# Reading a Two-Helix Binder Against an Archaeal Surface Protein

Picture the surface first: a long, mostly greasy helical face, lined with valines, aromatics and small residues, that leads to a patch of strand where more nonpolar side chains are exposed. The binder lays two helices over it. The target is a class III signal peptide-containing protein from a Nitrososphaerota archaeon, and the sequence shown may be one domain of it.

Every structure and every outcome here is computed by a structure prediction model; no assay has measured any of it.

Target sequence: MVETIEYSLVVLTSILFAGSGVYLFTNYTQRVSQTDASATFSSILSAAYSSLASNSERRVVLFLSNATISCQGGTVVFESGPSRVAATIPAGCDFSFEGVSGVRTLLLRATSNWLTLEVE

Starting binder, 89 residues: SKSLREIFREVFEEVEKEFIKKIKKNLKEFKENLKEFREAVEESGEEDEEAVALAKQQIKRHFEKNLLQALLQAVLKFLFLFIQKVLNN

Computed backbone of the complex, before any changes:
Amino acid sequence: MVETIEYSLVVLTSILFAGSGVYLFTNYTQRVSQTDASATFSSILSAAYSSLASNSERRVVLFLSNATISCQGGTVVFESGPSRVAATIPAGCDFSFEGVSGVRTLLLRATSNWLTLEVE
Amino acid sequence: SKSLREIFREVFEEVEKEFIKKIKKNLKEFKENLKEFREAVEESGEEDEEAVALAKQQIKRHFEKNLLQALLQAVLKFLFLFIQKVLNN
């Protein structure tokens, strides 16, 4: 009787602790993912606008986690994990890079209102 | 049959070994990411200090996330193995 009650209490406590851990971890990772995606996208857009303003090449070094960077008809889209951010630029474009991870250098080149991207 | 203390110790020792292995792998990856980042920044000539600081912080957060994930996986594995052994005792 007492051993059965002890086993039940240990199992119940363990389940509650594990559930709390999963909940906190999930919330933490979701908040960090959105903040990181927005900040990374700002760096990409800043480099893109700088390249367009000067008709020159701009490089940005980023750390990416299974990211998608694409641009179609002047709409730039960045996806990483559950996060997706998008904006338009005053230029045409047609590129898509998927599954980009690790330390990467993005080369953004602009000529006559056309933007290209190379991932090194 | 075994006592709860004996079951706890057996499961803890098994889980701890795997957890330490994951921590060592994560530390190695972190050091490699920092080295690659430093080399890429030097090679690129990037001057935007905010962008450099952001990417460095993202490498640190990636390492922290992997540590937290390894800890959570260790806790979950401990609980499943412990419950399994208690029920089979």

The binder's second helix does most of the work on the helical face. Its Val86 meets target Tyr7, Ile83 meets Val11, Leu79 meets Ser14, and Leu72 settles among Gly21, Val22 and Phe25. Further along, binder Gln58 reaches Asp36, Thr40 and Phe63, while Arg61 forms a salt bridge with Asp36. The first helix covers the strands: binder Phe37, Ala40 and Val41 gather around target Val61. This design is our first parent. Each round changes the current parent, and only a predicted improvement replaces it.

## Round 1: Leu79 to Met, Phe82 to Leu

Both substitutions are in the binder's second helix. Leu79 sits against target Ser14; Phe82 has no steady target contact. The predicted effect of the pair on binding, judged against the parent, is neutral, so the parent stays. Met79 keeps the Ser14 contact and Leu82 now meets Val10. The likely reason is that one nonpolar side chain replaces another at both positions.

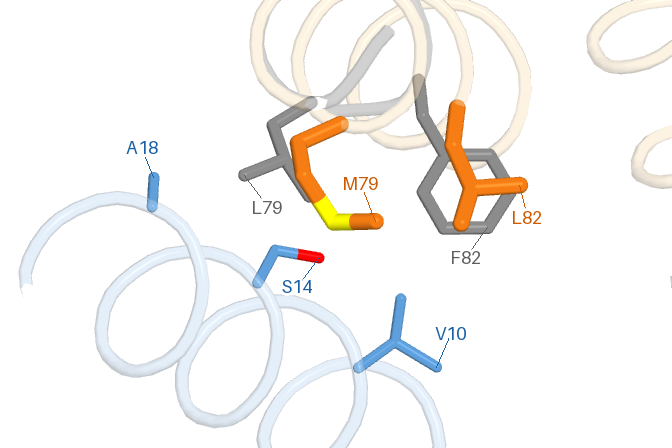
Close-up of Leu79 to Met and Phe82 to Leu, with the old side chains gray, the new ones orange and target residues Val10, Ser14 and Ala18 blue. Each close-up shows one of several predicted models, with close polar atoms joined by dashes; the text goes by what most predictions agree on, which may be fewer bonds.

## Round 2: Gln57 to Phe

Gln57, in the second helix, has no steady contact with the target in this parent. On this prediction, the substitution to Phe would make binding no different, and the parent is kept. Phe57 finds no target partner either, though binder Leu76 now touches Ala18. A larger aromatic side chain probably adds little where it meets nothing.

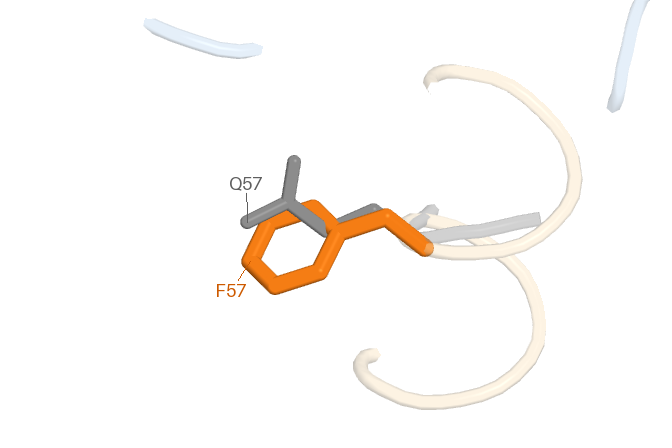
Close-up of Gln57 to Phe, where no target residue is close enough to be drawn.

## Round 3: Leu4 to Val, Leu79 to Ile

Leu4, in the first helix, rests on target Tyr7, and Leu79 again covers Ser14. Honestly, the double mutant looks like a wash in the prediction, and the parent carries on. Val4 still meets Tyr7 and Ile79 still meets Ser14. Both substitutions preserve nonpolar character, which may be all these two spots ask for.

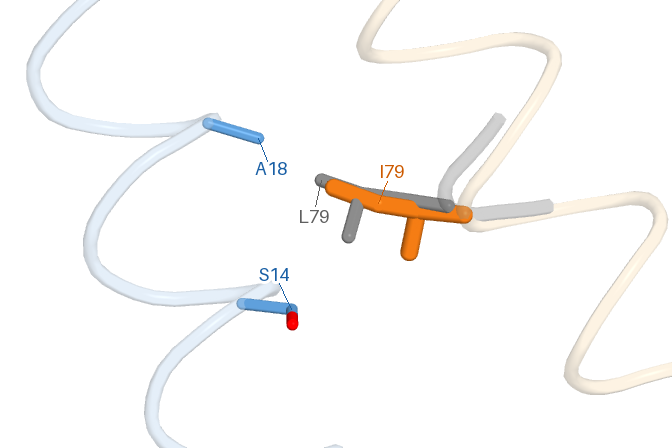
Close-up of Leu79 to Ile, with target residues Ser14 and Ala18.

## Round 4: Phe37 to Tyr, Ile59 to Val

Here Phe37, in the first helix, covers target Val61 and Val103, while Ile59, in the second, leans on Phe63. Bearing both substitutions, the binder is predicted to bind the target with unchanged strength, so the parent remains. Tyr37 keeps only a faint touch on Val103; Val59 holds Phe63. Around them, binder Val41 loses Val61, Glu46 loses its hydrogen bond to the Val61 backbone, and Gln58 leaves Asp36. In return, Ala55 reaches Val61 and Gln58 hydrogen-bonds to the Phe63 backbone. Those gains may offset the losses.

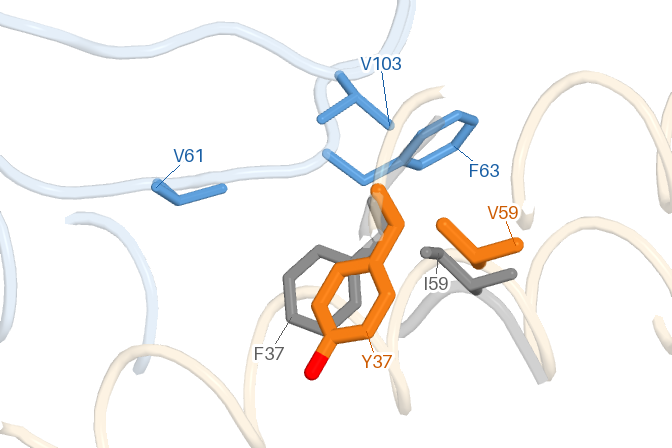
Close-up of Ile59 to Val and Phe37 to Tyr, with target residues Val61, Phe63 and Val103.

## Round 5: Leu4 to Lys, Leu72 to Ser

Leu4 touches target Tyr7. Leu72, in the middle of the second helix, touches Gly21, Val22 and Phe25. Leu4 to Lys with Leu72 to Ser: a worse binder, by prediction, and the parent stays. Neither new side chain has a steady target contact, and Lys65 also loses Phe25. A charged and a small polar residue probably suit this nonpolar surface poorly, but the round can't divide the blame between them.

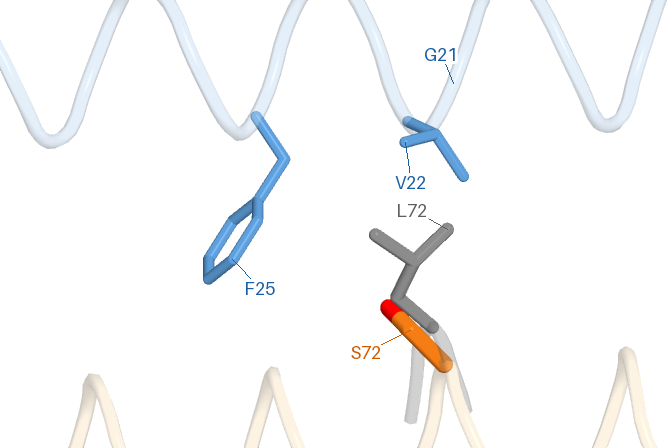
Close-up of Leu72 to Ser, with target residues Gly21, Val22 and Phe25.

## Round 6: Val75 to Trp

Val75 is in the second helix, with no steady target contact in this parent. The predicted effect of putting Trp there, judged against the parent, is neutral, so nothing is carried forward. Yet Trp75 does gain contacts, with target Phe17 and Ala18. The contacts alone don't explain why this larger aromatic surface brings no predicted benefit.

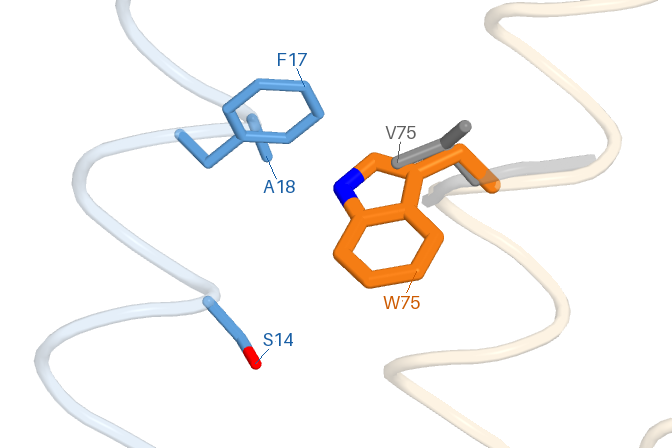
Close-up of Val75 to Trp, with target residues Ser14, Phe17 and Ala18.

## Round 7: Val41 to Glu, Asn66 to Phe

Val41, in the first helix, covers target Val61; Asn66, in the second, has no steady target contact. On this prediction, the two substitutions together would make binding weaker, and the parent is retained. Glu41 only grazes Val61, and Phe66 gains nothing. Leu4 loses Tyr7, Gln58 loses Asp36 and Lys65 loses Phe25. A negative charge facing a nonpolar valine is a plausible cause, though Phe66 can't be cleared.

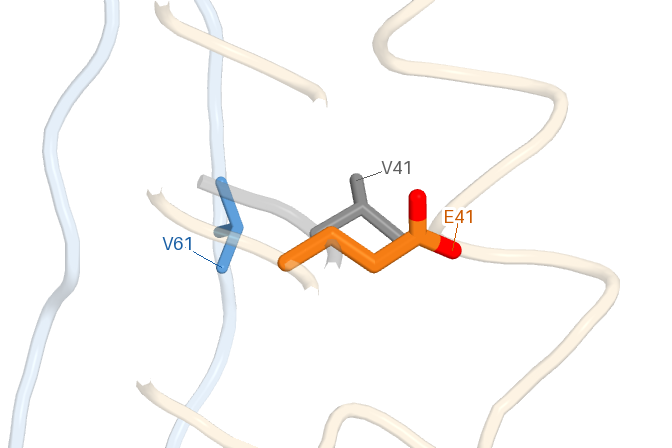
Close-up of Val41 to Glu, with target residue Val61.

## Round 8: Gln58 to Leu

Gln58, in the second helix, is busy: it rests against target Asp36 and Phe63, and hydrogen-bonds to Thr40 and to the Asp36 backbone. Honestly, the Leu mutant looks like an improvement in the prediction, and it becomes the new parent. Leu58 gives up the hydrogen bonds but keeps Asp36 and Phe63, while Arg61 now rests against Asp36. Nonpolar leucine may simply be a better neighbor for Phe63 than polar glutamine. Since this substitution was made alone, the predicted gain belongs to it.

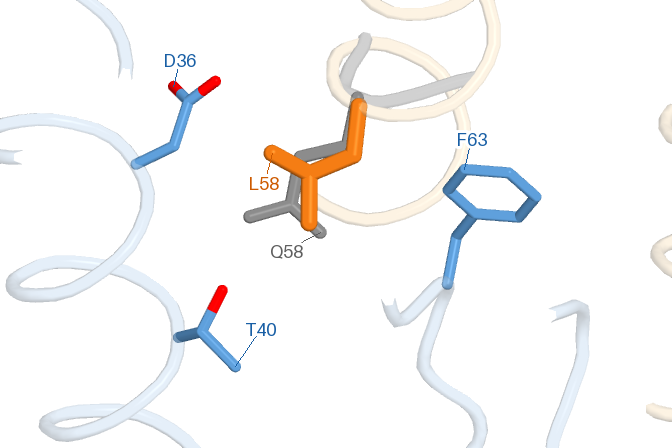
Close-up of Gln58 to Leu, with target residues Asp36, Thr40 and Phe63.

## Round 9: Glu46 to Leu, Lys65 to Leu

In the new parent, Glu46, in the loop between the helices, rests on target Val60 and hydrogen-bonds to the Val61 backbone. Lys65, in the second helix, lies along Phe25 and Thr29. Bearing both leucines, the binder is predicted to bind the target far less strongly, so the parent holds. The binder now sits differently on the target: Leu46 meets Val61 and Leu65 meets Val32. Losing two charged side chains may have helped unsettle the original placement, but the pair can't be separated.

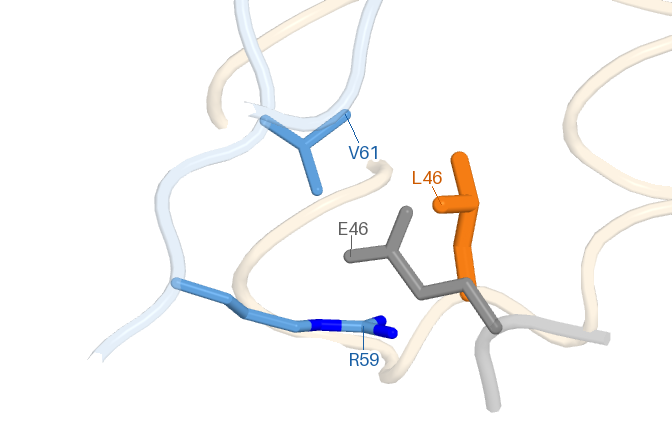
Close-up of Glu46 to Leu, with the old binder laid onto the new pose and target residues Arg59 and Val61.

## Round 10: Glu64 to Ser, Leu76 to Val

Both positions are in the second helix and both are marginal: Glu64 skims target Tyr28, and Leu76 skims Ala18. Glu64 to Ser with Leu76 to Val: no change in binding, the prediction says, and the parent stays. Ser64 has no steady contact, while Val76 touches Ala18 as lightly as before. Where so little contact exists, there is probably little to lose.

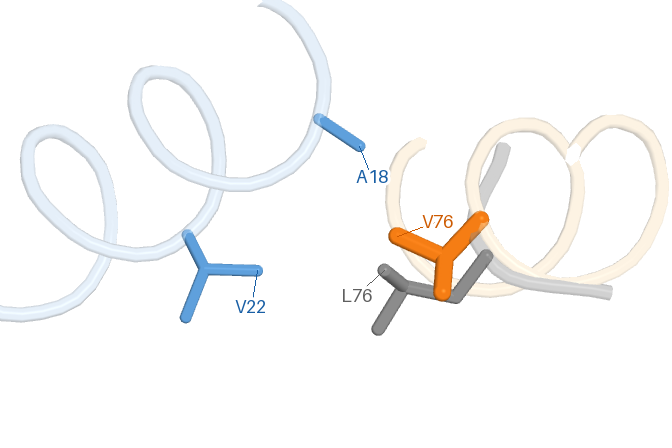
Close-up of Leu76 to Val, with target residues Ala18 and Val22.

## Round 11: Phe37 to Leu, Ala51 to Gln

Phe37 covers target Val61 and Val103 from the first helix. Ala51, near the start of the second, just reaches Ser43. The predicted effect of this pair, judged against the parent, is an improvement, and the double mutant becomes the parent. Leu37 keeps Val103. Gln51 rests on Val60 and hydrogen-bonds to Ser43 and to the Val61 backbone. Elsewhere, Gln57 gains a hydrogen bond to Asp36 and Glu64 one to Tyr28, while Ala40, Val41 and Glu46 lose their Val61 contacts. Glutamine's longer, polar side chain may account for some of the gain, but neither substitution is tested alone.

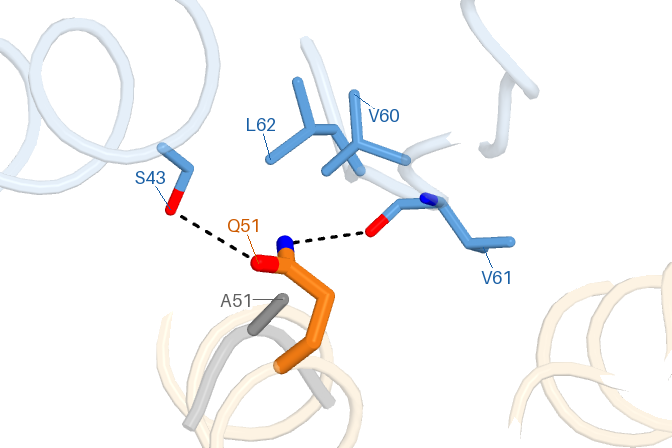
Close-up of Ala51 to Gln, with target residues Ser43, Val60, Val61 and Leu62.

## Round 12: Glu43 to Lys, Gln84 to Lys

Glu43, in the first helix, and Gln84, in the second, have no steady target contact. On this prediction, the two lysines would make binding no different, and the parent is unchanged. Neither lysine meets the target, though His62 gains a hydrogen bond to Ser65 and Leu76 touches Ala18. Charge changes away from the contact surface seem to matter little here.

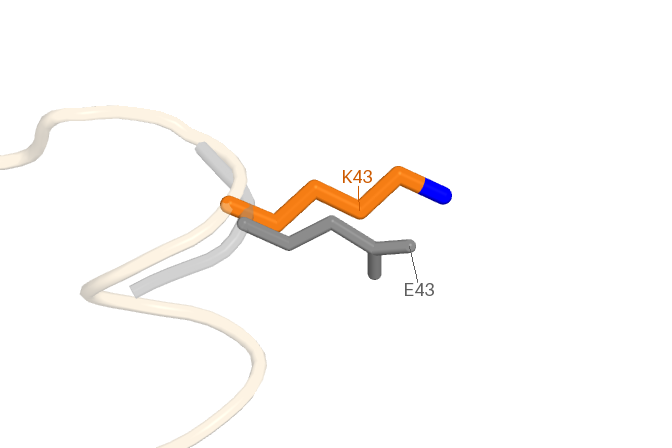
Close-up of Glu43 to Lys, where no target residue is close enough to be drawn.

## Round 13: Arg38 to Glu, Glu46 to Ile

Arg38, in the first helix, has no steady target contact, and loop residue Glu46 now only grazes target Arg59 and Val61. Honestly, the double mutant looks like a wash in the prediction; the parent stays. Ile46 settles onto Arg59, Val60 and Val61, but Gln51 loses its hydrogen bond to Ser43. Nonpolar gain and polar loss may cancel.

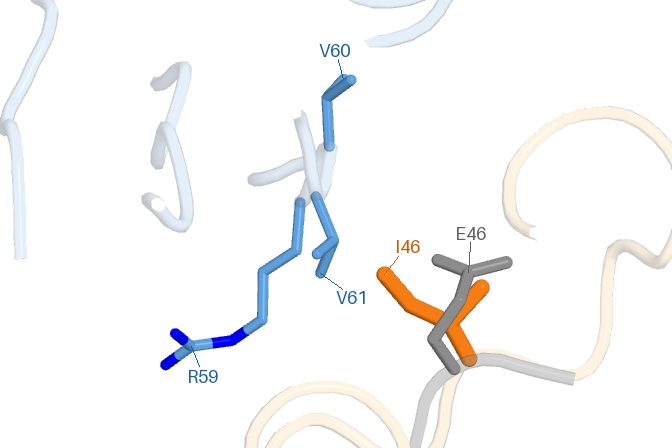
Close-up of Glu46 to Ile, with target residues Arg59, Val60 and Val61.

## Round 14: Lys65 to Met

Lys65, in the second helix, rests on target Val32 in this parent. Bearing Met instead, the binder is predicted to bind the target with unchanged strength, and the parent is kept. Met65 touches Tyr28, Thr29 and Val32, while the hydrogen bonds from Gln57 to Asp36 and from Glu64 to Tyr28 disappear. Again, added nonpolar contact may be paid for in lost polar contact.

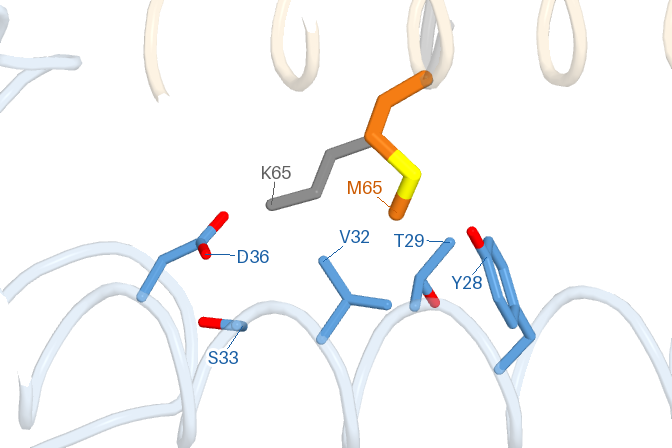
Close-up of Lys65 to Met, with target residues Tyr28, Thr29, Val32, Ser33 and Asp36.

## Round 15: Ser44 to Ala

Ser44, late in the first helix, lightly touches target Arg59 and Val61. Ser44 to Ala: no change in binding, as predicted, so the parent continues. Ala44 makes the same light contacts, although the Gln57 and Glu64 hydrogen bonds vanish once more. One small side chain replacing another probably changes little at this edge.

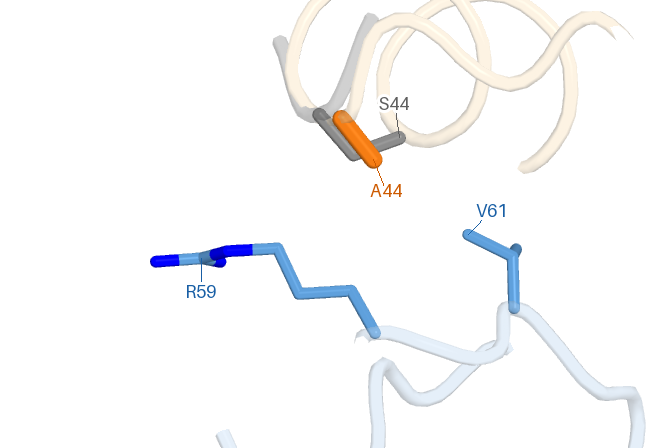
Close-up of Ser44 to Ala, with target residues Arg59 and Val61.

## Round 16: Glu36 to Tyr, Leu58 to Phe

Glu36, in the first helix, rests on target Val103; Leu58, in the second, holds Asp36 and Phe63. The predicted effect of this pair, judged against the parent, is a large reduction, and the parent stays. Oddly, Tyr36 still meets Val103 and Phe58 still meets Asp36 and Phe63. Only the Gln57 and Glu64 hydrogen bonds go, and they also go in neutral rounds. The contacts don't explain the drop; two bulkier aromatics may be hard to fit.

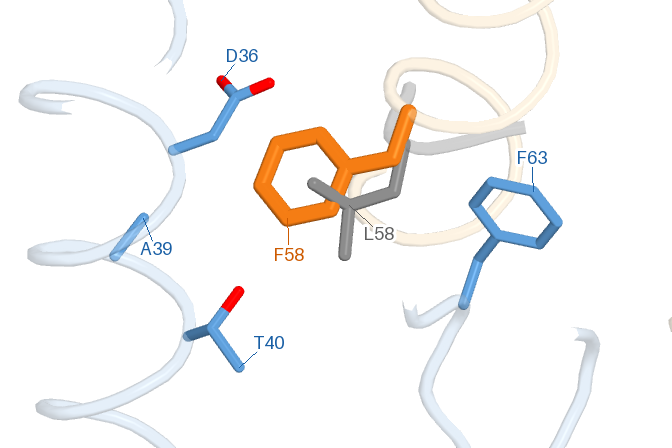
Close-up of Leu58 to Phe, with target residues Asp36, Ala39, Thr40 and Phe63.

## Round 17: Glu46 to Ile

This is the loop substitution by itself, with Glu46 grazing target Arg59 and Val61 as before. On this prediction, it would make binding no different, and the parent stands. Ile46 rests on Arg59, Val60 and Val61, Leu76 touches Ala18, and Gln51 again loses Ser43. The same trade as before, nonpolar contact for a hydrogen bond, may explain the tie.

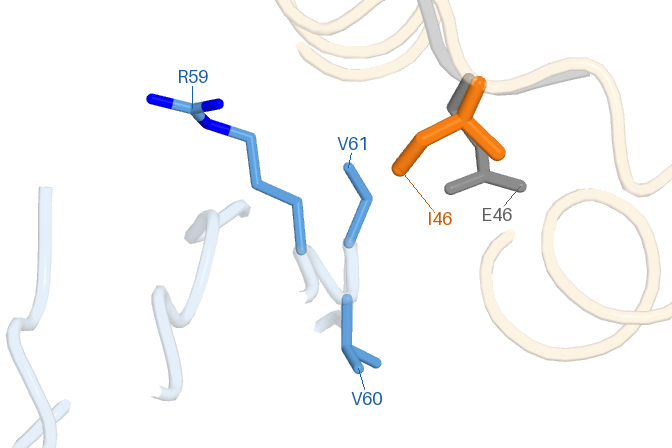
Close-up of Glu46 to Ile, with target residues Arg59, Val60 and Val61.

## Where the design ends up

The best design carries Gln58 to Leu, Phe37 to Leu and Ala51 to Gln, and is predicted to bind better than the starting binder.

Final binder: SKSLREIFREVFEEVEKEFIKKIKKNLKEFKENLKELREAVEESGEEDEEQVALAKQLIKRHFEKNLLQALLQAVLKFLFLFIQKVLNN

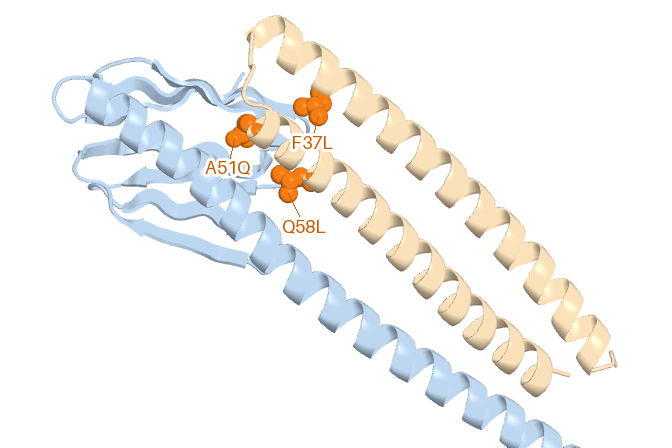
The whole final complex, with the target pale blue, the binder pale orange and the side chains that differ from the start shown as orange spheres.

## What this target wants from a binder

The predictions favor a second helix that keeps a nonpolar face along the target's helical surface. Binder positions 72, 79, 82 and 86 carry that contact, running from Phe25 down to Tyr7. Position 79 tolerates Leu, Met or Ile. Position 72 should probably stay nonpolar, though its serine was tried only alongside Lys4.

At position 58, beside target Phe63 and Asp36, leucine is the clearest lesson, because it improves the prediction on its own. Phenylalanine there is a risk, with the caveat that Tyr36 came with it.

Near target Ser43, Val60 and Val61, the predictions favor Gln51 together with Leu37, and their shares of the credit remain unknown. Position 41 is a poor place to put an acid, with some doubt because Phe66 arrived in the same round.

Positions 46 and 65 call for care. Ile46 and Met65 are each neutral alone, but leucine at both goes with a changed pose and a much weaker prediction. More contact is not automatically better, either: Trp75, Ile46 and Met65 all gain contacts without any predicted gain in binding.